# Editing a minibinder against a MarR-family regulator

The target, a MarR-family DNA-binding transcriptional regulator from Ferrimonas: MALERHITRRWRELPQDAGMALSYGEYDYLQTLAELGSVRLSDLALEMRVSKPTASSMVKRLQAKGLLQRNACPEDGRASLLSLSESGRTLLNRDGETYARFVGELLAGLTEPEHQQLATLLQRMVQQSQSGQR

The starting binder, 68 residues in three helices: SLEKIIIALLEKMIELLKKDPEEGKRFKRFLRALFKAVLGEDSEAFKSLVKILKKIEEKYIKEYKENQ

Here is the predicted structure of the unmutated complex.
Amino acid sequence: MALERHITRRWRELPQDAGMALSYGEYDYLQTLAELGSVRLSDLALEMRVSKPTASSMVKRLQAKGLLQRNACPEDGRASLLSLSESGRTLLNRDGETYARFVGELLAGLTEPEHQQLATLLQRMVQQSQSGQR
Amino acid sequence: SLEKIIIALLEKMIELLKKDPEEGKRFKRFLRALFKAVLGEDSEAFKSLVKILKKIEEKYIKEYKENQ
Repeated sequence: MALERHITRRWRELPQDAGMALSYGEYDYLQTLAELGSVRLSDLALEMRVSKPTASSMVKRLQAKGLLQRNACPEDGRASLLSLSESGRTLLNRDGETYARFVGELLAGLTEPEHQQLATLLQRMVQQSQSGQR
Repeated sequence: SLEKIIIALLEKMIELLKKDPEEGKRFKRFLRALFKAVLGEDSEAFKSLVKILKKIEEKYIKEYKENQ
């Protein structure tokens, strides 16, 4: 089946800035905050697997764009928690719509059994990764 | 087979990360969207796959920087 080659060709035909109101780095940080909710800078740095200064620099840029907000930490008033602003959540969702449409077009050719086979395959790959992978 | 296709897509992500990290990161966003569409955003399997993609990205971006 040439499906892999078709997918790769279609992906290359997307404009390089498709869905790119955000840089790739900015997208990763905002998506991570969406998943984590409200966290300290150190927690965000750990999750992103970057140094704290690197995370701080990106957070400053995102904050300047109004895409995240800080709130006082209830457990430690000296600390602040980072979370998506409403504008950040809106932008992240809008940025992702182009990829969602592309994926939807690719999957439209699959039957219901093929869709279920793909879901089962991905679940199995996760289980195998968790049971013995380093 | 669908298994071969998924493996080929993951290999493509790795190939791109080795050549051009920004292209590799763009392909990762595509894979994330694909996995989300198949599994659903609330699925534990989807969340685990996203972590695996992040680990792959970290490894090969580190390898790219070491080869510059």

Let's begin with the site. Binder helices 1 and 2 lay against a largely hydrophobic surface that included target W11, Y99, V103, L118 and L122. Helix 3 reached target V126 and, with helix 2, a charged patch around target D28, E35 and R49.

Every structure and outcome here was computed, and none was measured in an assay. Each trial edited the best binder so far, the parent sequence, and was compared with it.

## Trial 1: R26F+A37S+S48L+Y64F

R26F+A37S+S48L+Y64F seemed to diminish predicted affinity sharply. In the parent sequence, R26 had rested on target W11 and Q16, A37 had grazed target V103 and L107, and S48 had met target V126. Y64 had no lasting partner. The variant could not be placed reliably on the target, so no contacts explain the loss.

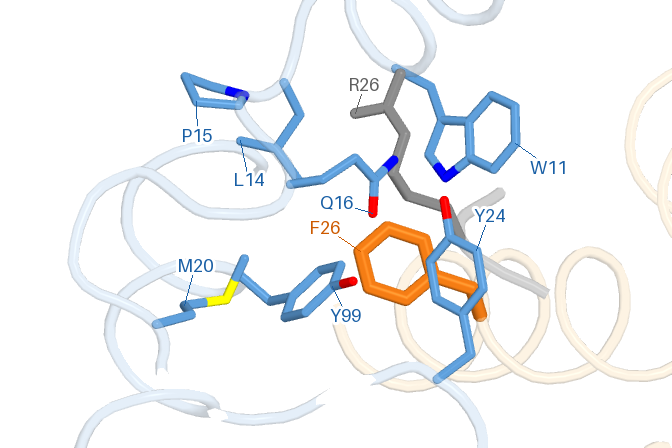
R26F near target W11, Q16 and Y24, with the old side chain gray, the new one orange and target residues blue. Throughout, dashed lines are the polar contacts of just the one model drawn; only those that persist from model to model count as bonds in the text.

## Trial 2: L2I+K12E+R26W+K54N

In silico, the L2I+K12E+R26W+K54N variant's affinity declined relative to the parent sequence. I2 kept leucine's partners, E12 turned a like-charge encounter with target R12 into a salt bridge, and W26 reached target Y24, Y27 and Y99. But N54 gave up lysine's hydrogen bond to target T32 and its salt bridges with target E35 and E47, which may have outweighed the gains.

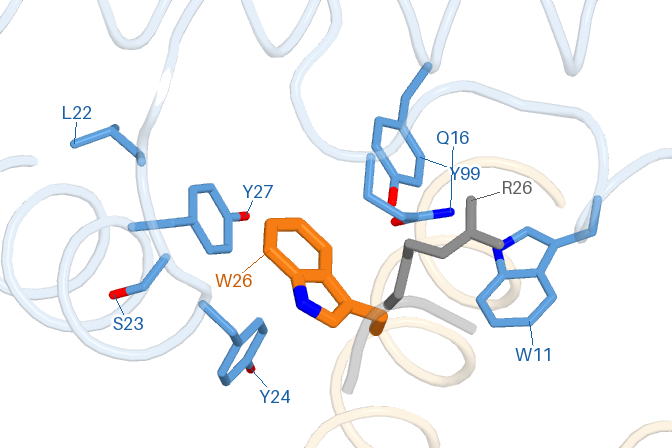
R26W among target W11, Y24, Y27 and Y99.

## Trial 3: E3P

With E3P, the binder's predicted affinity fell. Proline touched target L121 just as glutamate had, so the contacts don't explain this. Its rigid ring may have altered the start of helix 1.

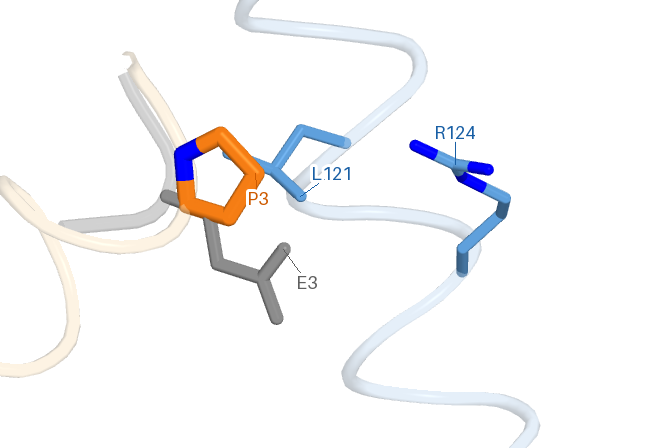
E3P beside target L121 and R124.

## Trial 4: R26F+R32K+L34I+L49I

R26F+R32K+L34I+L49I was evaluated for binding, and the computed call was unfavorable. F26 traded target Q16 for Y24 and Y99, while I49 kept leucine's partners. K32 lost arginine's contacts with target Q31 and E35, and I34 no longer reached target L107. Both substitutions look conservative, but reach and branching may have mattered in helix 2.

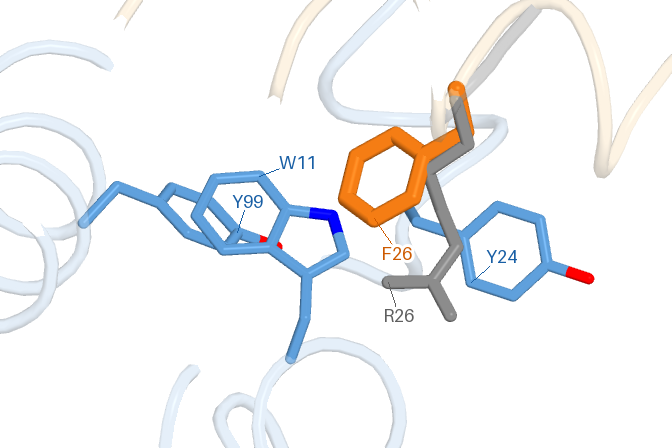
R26F near target W11, Y24 and Y99, with the old binder laid onto the new pose.

## Trial 5: I5M+F35I+L39F

I5M+F35I+L39F seemed to weaken predicted affinity. M5 added target E4 and I7, and F39 added target Q123. The smaller I35, however, lost the contact that phenylalanine had made with target L122. That gap was a plausible cost, though the edits were not separated.

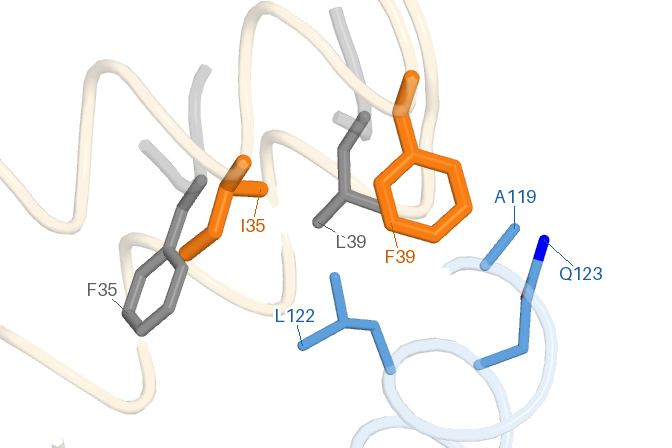
L39F and F35I beside target A119, L122 and Q123.

## Trial 6: L39A

In silico, the L39A variant's affinity dropped far below that of the parent sequence, and it had no dependable bound arrangement. L39, at the end of helix 2, had covered target A119 and L122. Here a single edit was responsible, suggesting that this patch needed more hydrophobic bulk than a methyl group supplies.

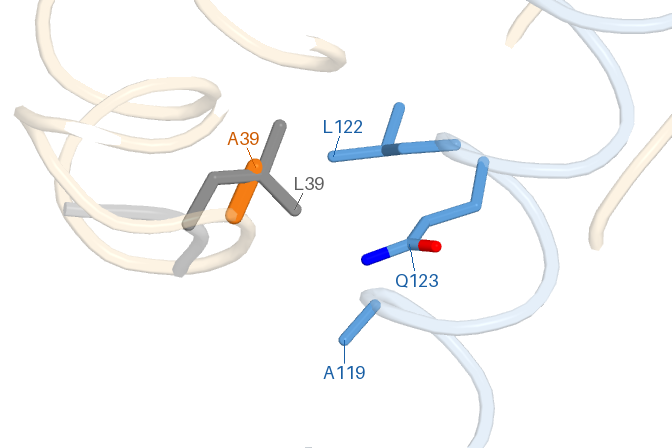
L39A next to target A119, L122 and Q123.

## Trial 7: R29M+L34F+L49Y

With R29M+L34F+L49Y, predicted affinity rose greatly. M29 surrendered arginine's salt bridge with target D95 and hydrogen bond to the target G19 backbone, but stayed among target Y24, Y27 and Y99, rings that suit a nonpolar side chain. F34 kept target V103 and L107 and added W11 and L118. Y49 remained on target L122 and V126 while hydrogen bonding to the L122 backbone.

Fuller hydrophobic packing probably helped, though no one edit can take the credit. All three were carried forward into a new parent sequence.

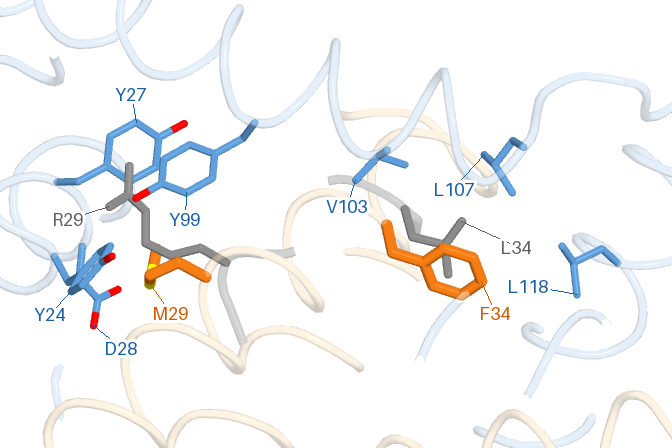
R29M and L34F with target Y24, Y27, Y99, V103, L107 and L118.

## Trial 8: E3K+E23W+A45L+E58L

E3K+E23W+A45L+E58L received a strongly unfavorable call for predicted binding. W23 gained target W11 and L45 gained target V126, but K3 lost target M125. Polar links also went: position 23's hydrogen bond to target Q16, position 58's salt bridge with target R49, and the hydrogen bonds from binder S48 and K54. The added nonpolar contact apparently could not compensate.

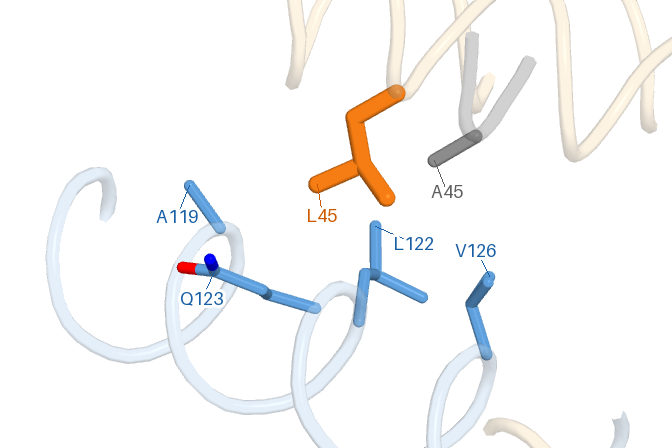
A45L near target L122, Q123 and V126.

## Trial 9: I5V

I5V seemed to enhance predicted affinity. In helix 1, isoleucine had touched target E4, and the shorter valine met both E4 and I7. Farther away, binder K25 gained a salt bridge with target D28, and binder F30 reached target P15. Trimming the side chain may have let the binder settle differently. V5 joined the parent sequence.

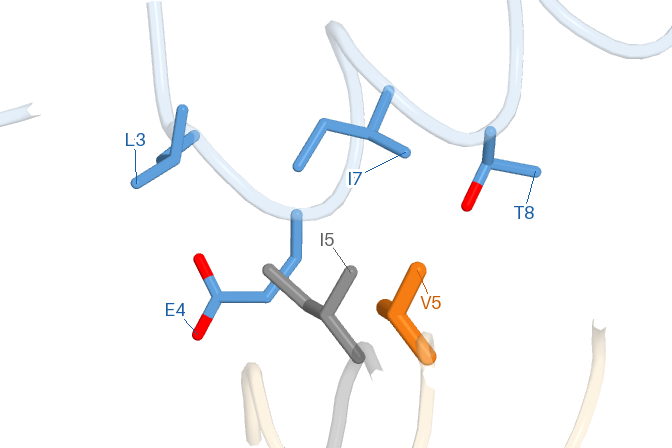
I5V beside target L3, E4, I7 and T8.

## Trial 10: R26F+S48L+E58W

In silico, the R26F+S48L+E58W variant's affinity slipped below that of the parent sequence. R26 had by now been hydrogen bonding to target Y24 and the P15 backbone, S48 to target Q130, and E58 had paired with target R49. The replacements all lay against the target but made none of these bonds, a likely cost. Binder V5 also lost target E4 and I7.

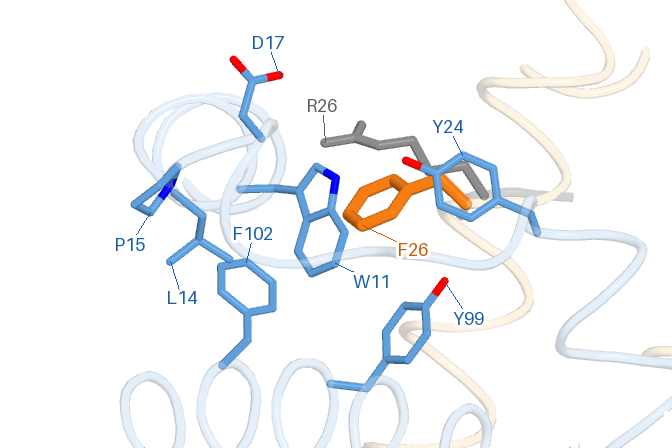
R26F among target W11, P15, Y24 and Y99.

## Trial 11: L9I+F27M+V38N+K55V

With L9I+F27M+V38N+K55V, modelled affinity fell. I9 and M27 stayed on target W11, and V55 stayed on target R49. The visible change was at position 38, where asparagine lost valine's contacts with target L107 and A119 and the backbone hydrogen bond to target H115. A polar amide among leucines was the likeliest culprit.

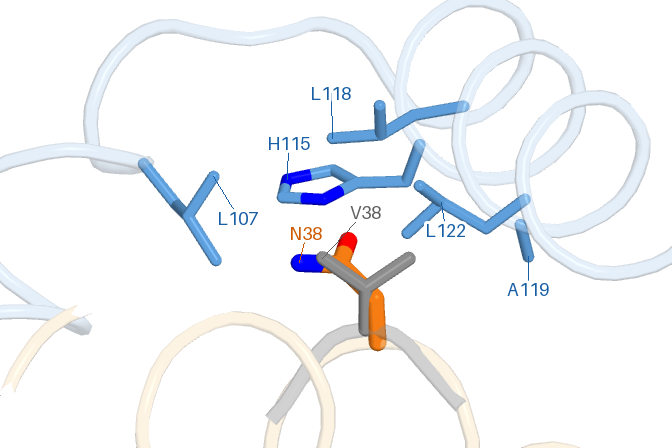
V38N with target L107, H115, L118, A119 and L122.

## Trial 12: A37L

For A37L, the computed call on binding was unfavorable. Alanine had only brushed target V103, L107 and H115, and leucine pressed more fully on V103 and L107. Yet binder V5 lost target I7, and binder F30 lost target P15. Extra bulk here may have nudged the binder away from contacts elsewhere.

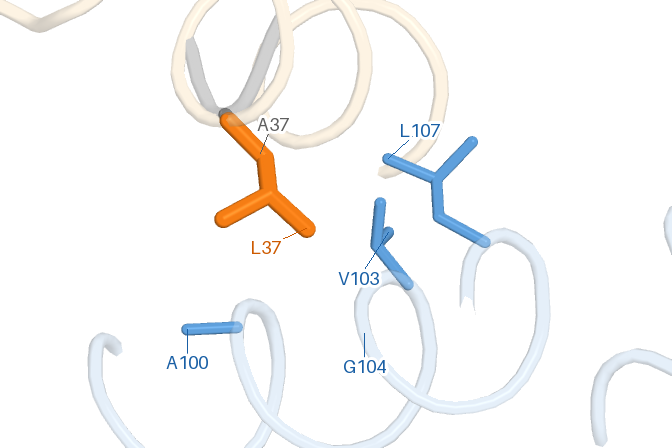
A37L facing target V103, G104 and L107.

## Trial 13: K25R+A37R+L39A+I52P

K25R+A37R+L39A+I52P seemed to diminish predicted affinity severely, leaving no trustworthy complex to inspect. K25 had paired with target D28, and I52 had skimmed target V126. L39A had been very costly alone in an earlier background. A large charged residue at 37, facing target V103 and L107, and a proline inside helix 3 could have added to the damage.

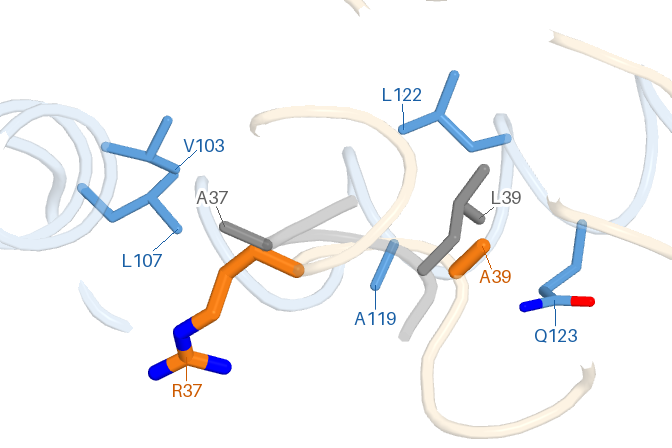
A37R and L39A near target V103, L107, A119 and L122.

## Trial 14: F27Y+M29L+F30Y+F46Y

In silico, the F27Y+M29L+F30Y+F46Y variant's affinity improved over the parent sequence. L29 and Y30 kept their predecessors' partners, while binder Y27 added target L14 to W11. F46 had had no regular partner, but Y46 hydrogen bonded to target E35. Binder K36 also paired with target E35, and binder R32 gained links to target D28 and T32.

That richer polar network may explain the gain, although no edit was isolated. All four entered the parent sequence.

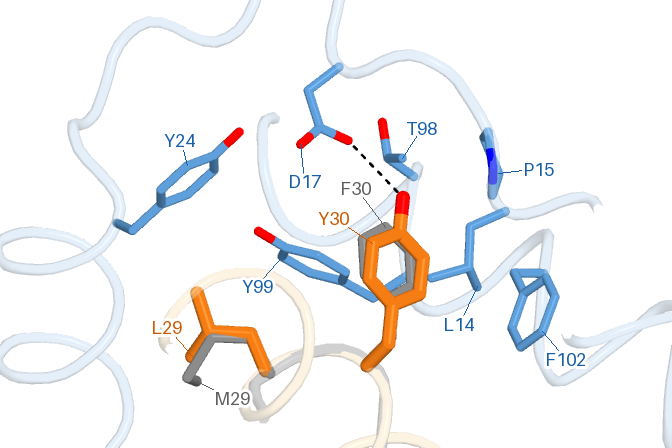
F30Y and M29L among target L14, P15, Y24, Y99 and F102.

## Trial 15: I6T

With I6T, predicted affinity stayed about where it was. Threonine met target L122 and M125 as isoleucine had, perhaps because it keeps a branched shape and a methyl group. The parent sequence retained I6.

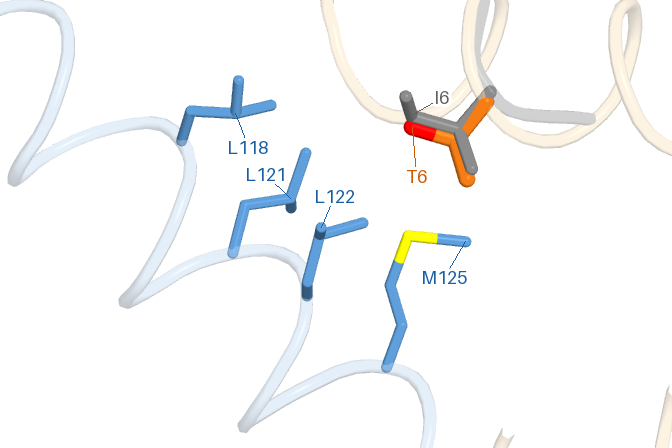
I6T beside target L121, L122 and M125.

## Trial 16: E3Q+R26E+Y46F+E58Y

E3Q+R26E+Y46F+E58Y drew an unfavorable call for predicted binding. Q3 kept glutamate's partners, and E26 exchanged a hydrogen bond to the target P15 backbone for bonds to target Y24 and the D17 backbone. F46 lost target E35, Y58 lost the salt bridge with target R49, and binder R32 lost its pairing with target D28. Thinning this polar network was a plausible cause.

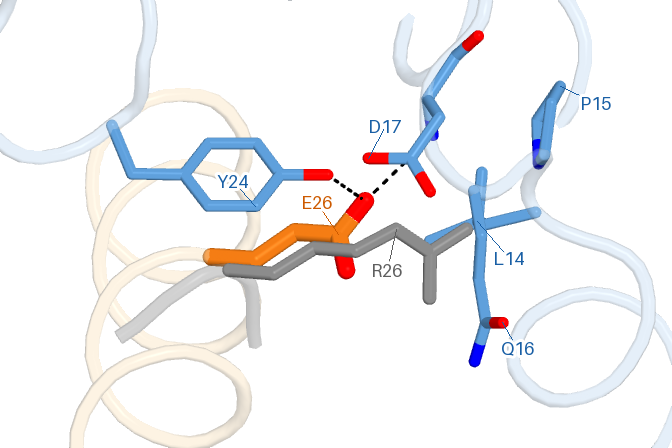
R26E near target P15, Q16, D17 and Y24.

## The resulting binder

The best design came from trial 14: SLEKVIIALLEKMIELLKKDPEEGKRYKLYLRAFFKAVLGEDSEAYKSYVKILKKIEEKYIKEYKENQ

It carried I5V+F27Y+R29L+F30Y+L34F+F46Y+L49Y, had a confidently modelled interface, and was predicted to bind far better than the start.

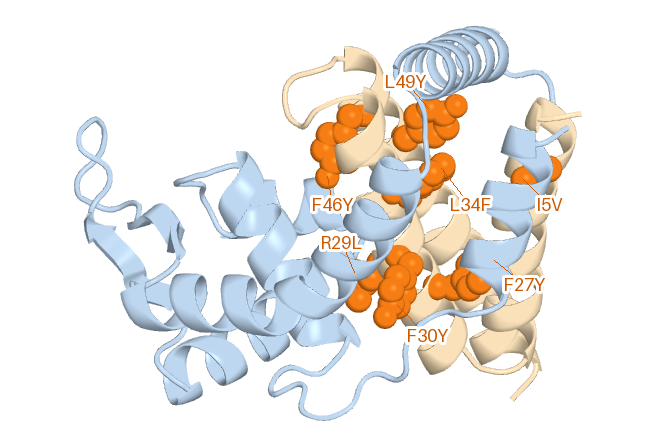
The final complex, with the target pale blue, the binder pale orange and side chains that differ from the start as orange spheres.

## What this target wants

The predictions favored a well-filled hydrophobic center on binder helix 2: nonpolar L29 among the target's tyrosines, aromatics at 27, 30 and 34 around target W11, and F35, V38 and L39 around target L122. Helix 3 joined in with Y49, which offered both a ring and a hydrogen bond.

Single edits gave the firmest lessons. They favored leucine over alanine at 39, alanine over leucine at 37, valine over isoleucine at 5, and glutamate over proline at 3. Position 6 tolerated threonine.

Around that center, the predictions favored polar partners: binder R26 for the target P15 backbone, R32, K36 and Y46 for target E35, K54 for target T32, S48 for target Q130, and E58 for target R49. This evidence came from combined edits and was less certain. Still, every variant that replaced R26, S48 or E58 was predicted to bind more weakly, so the calculations argued against trading these links for bulk, as they did against shrinking 35 or making 38 polar.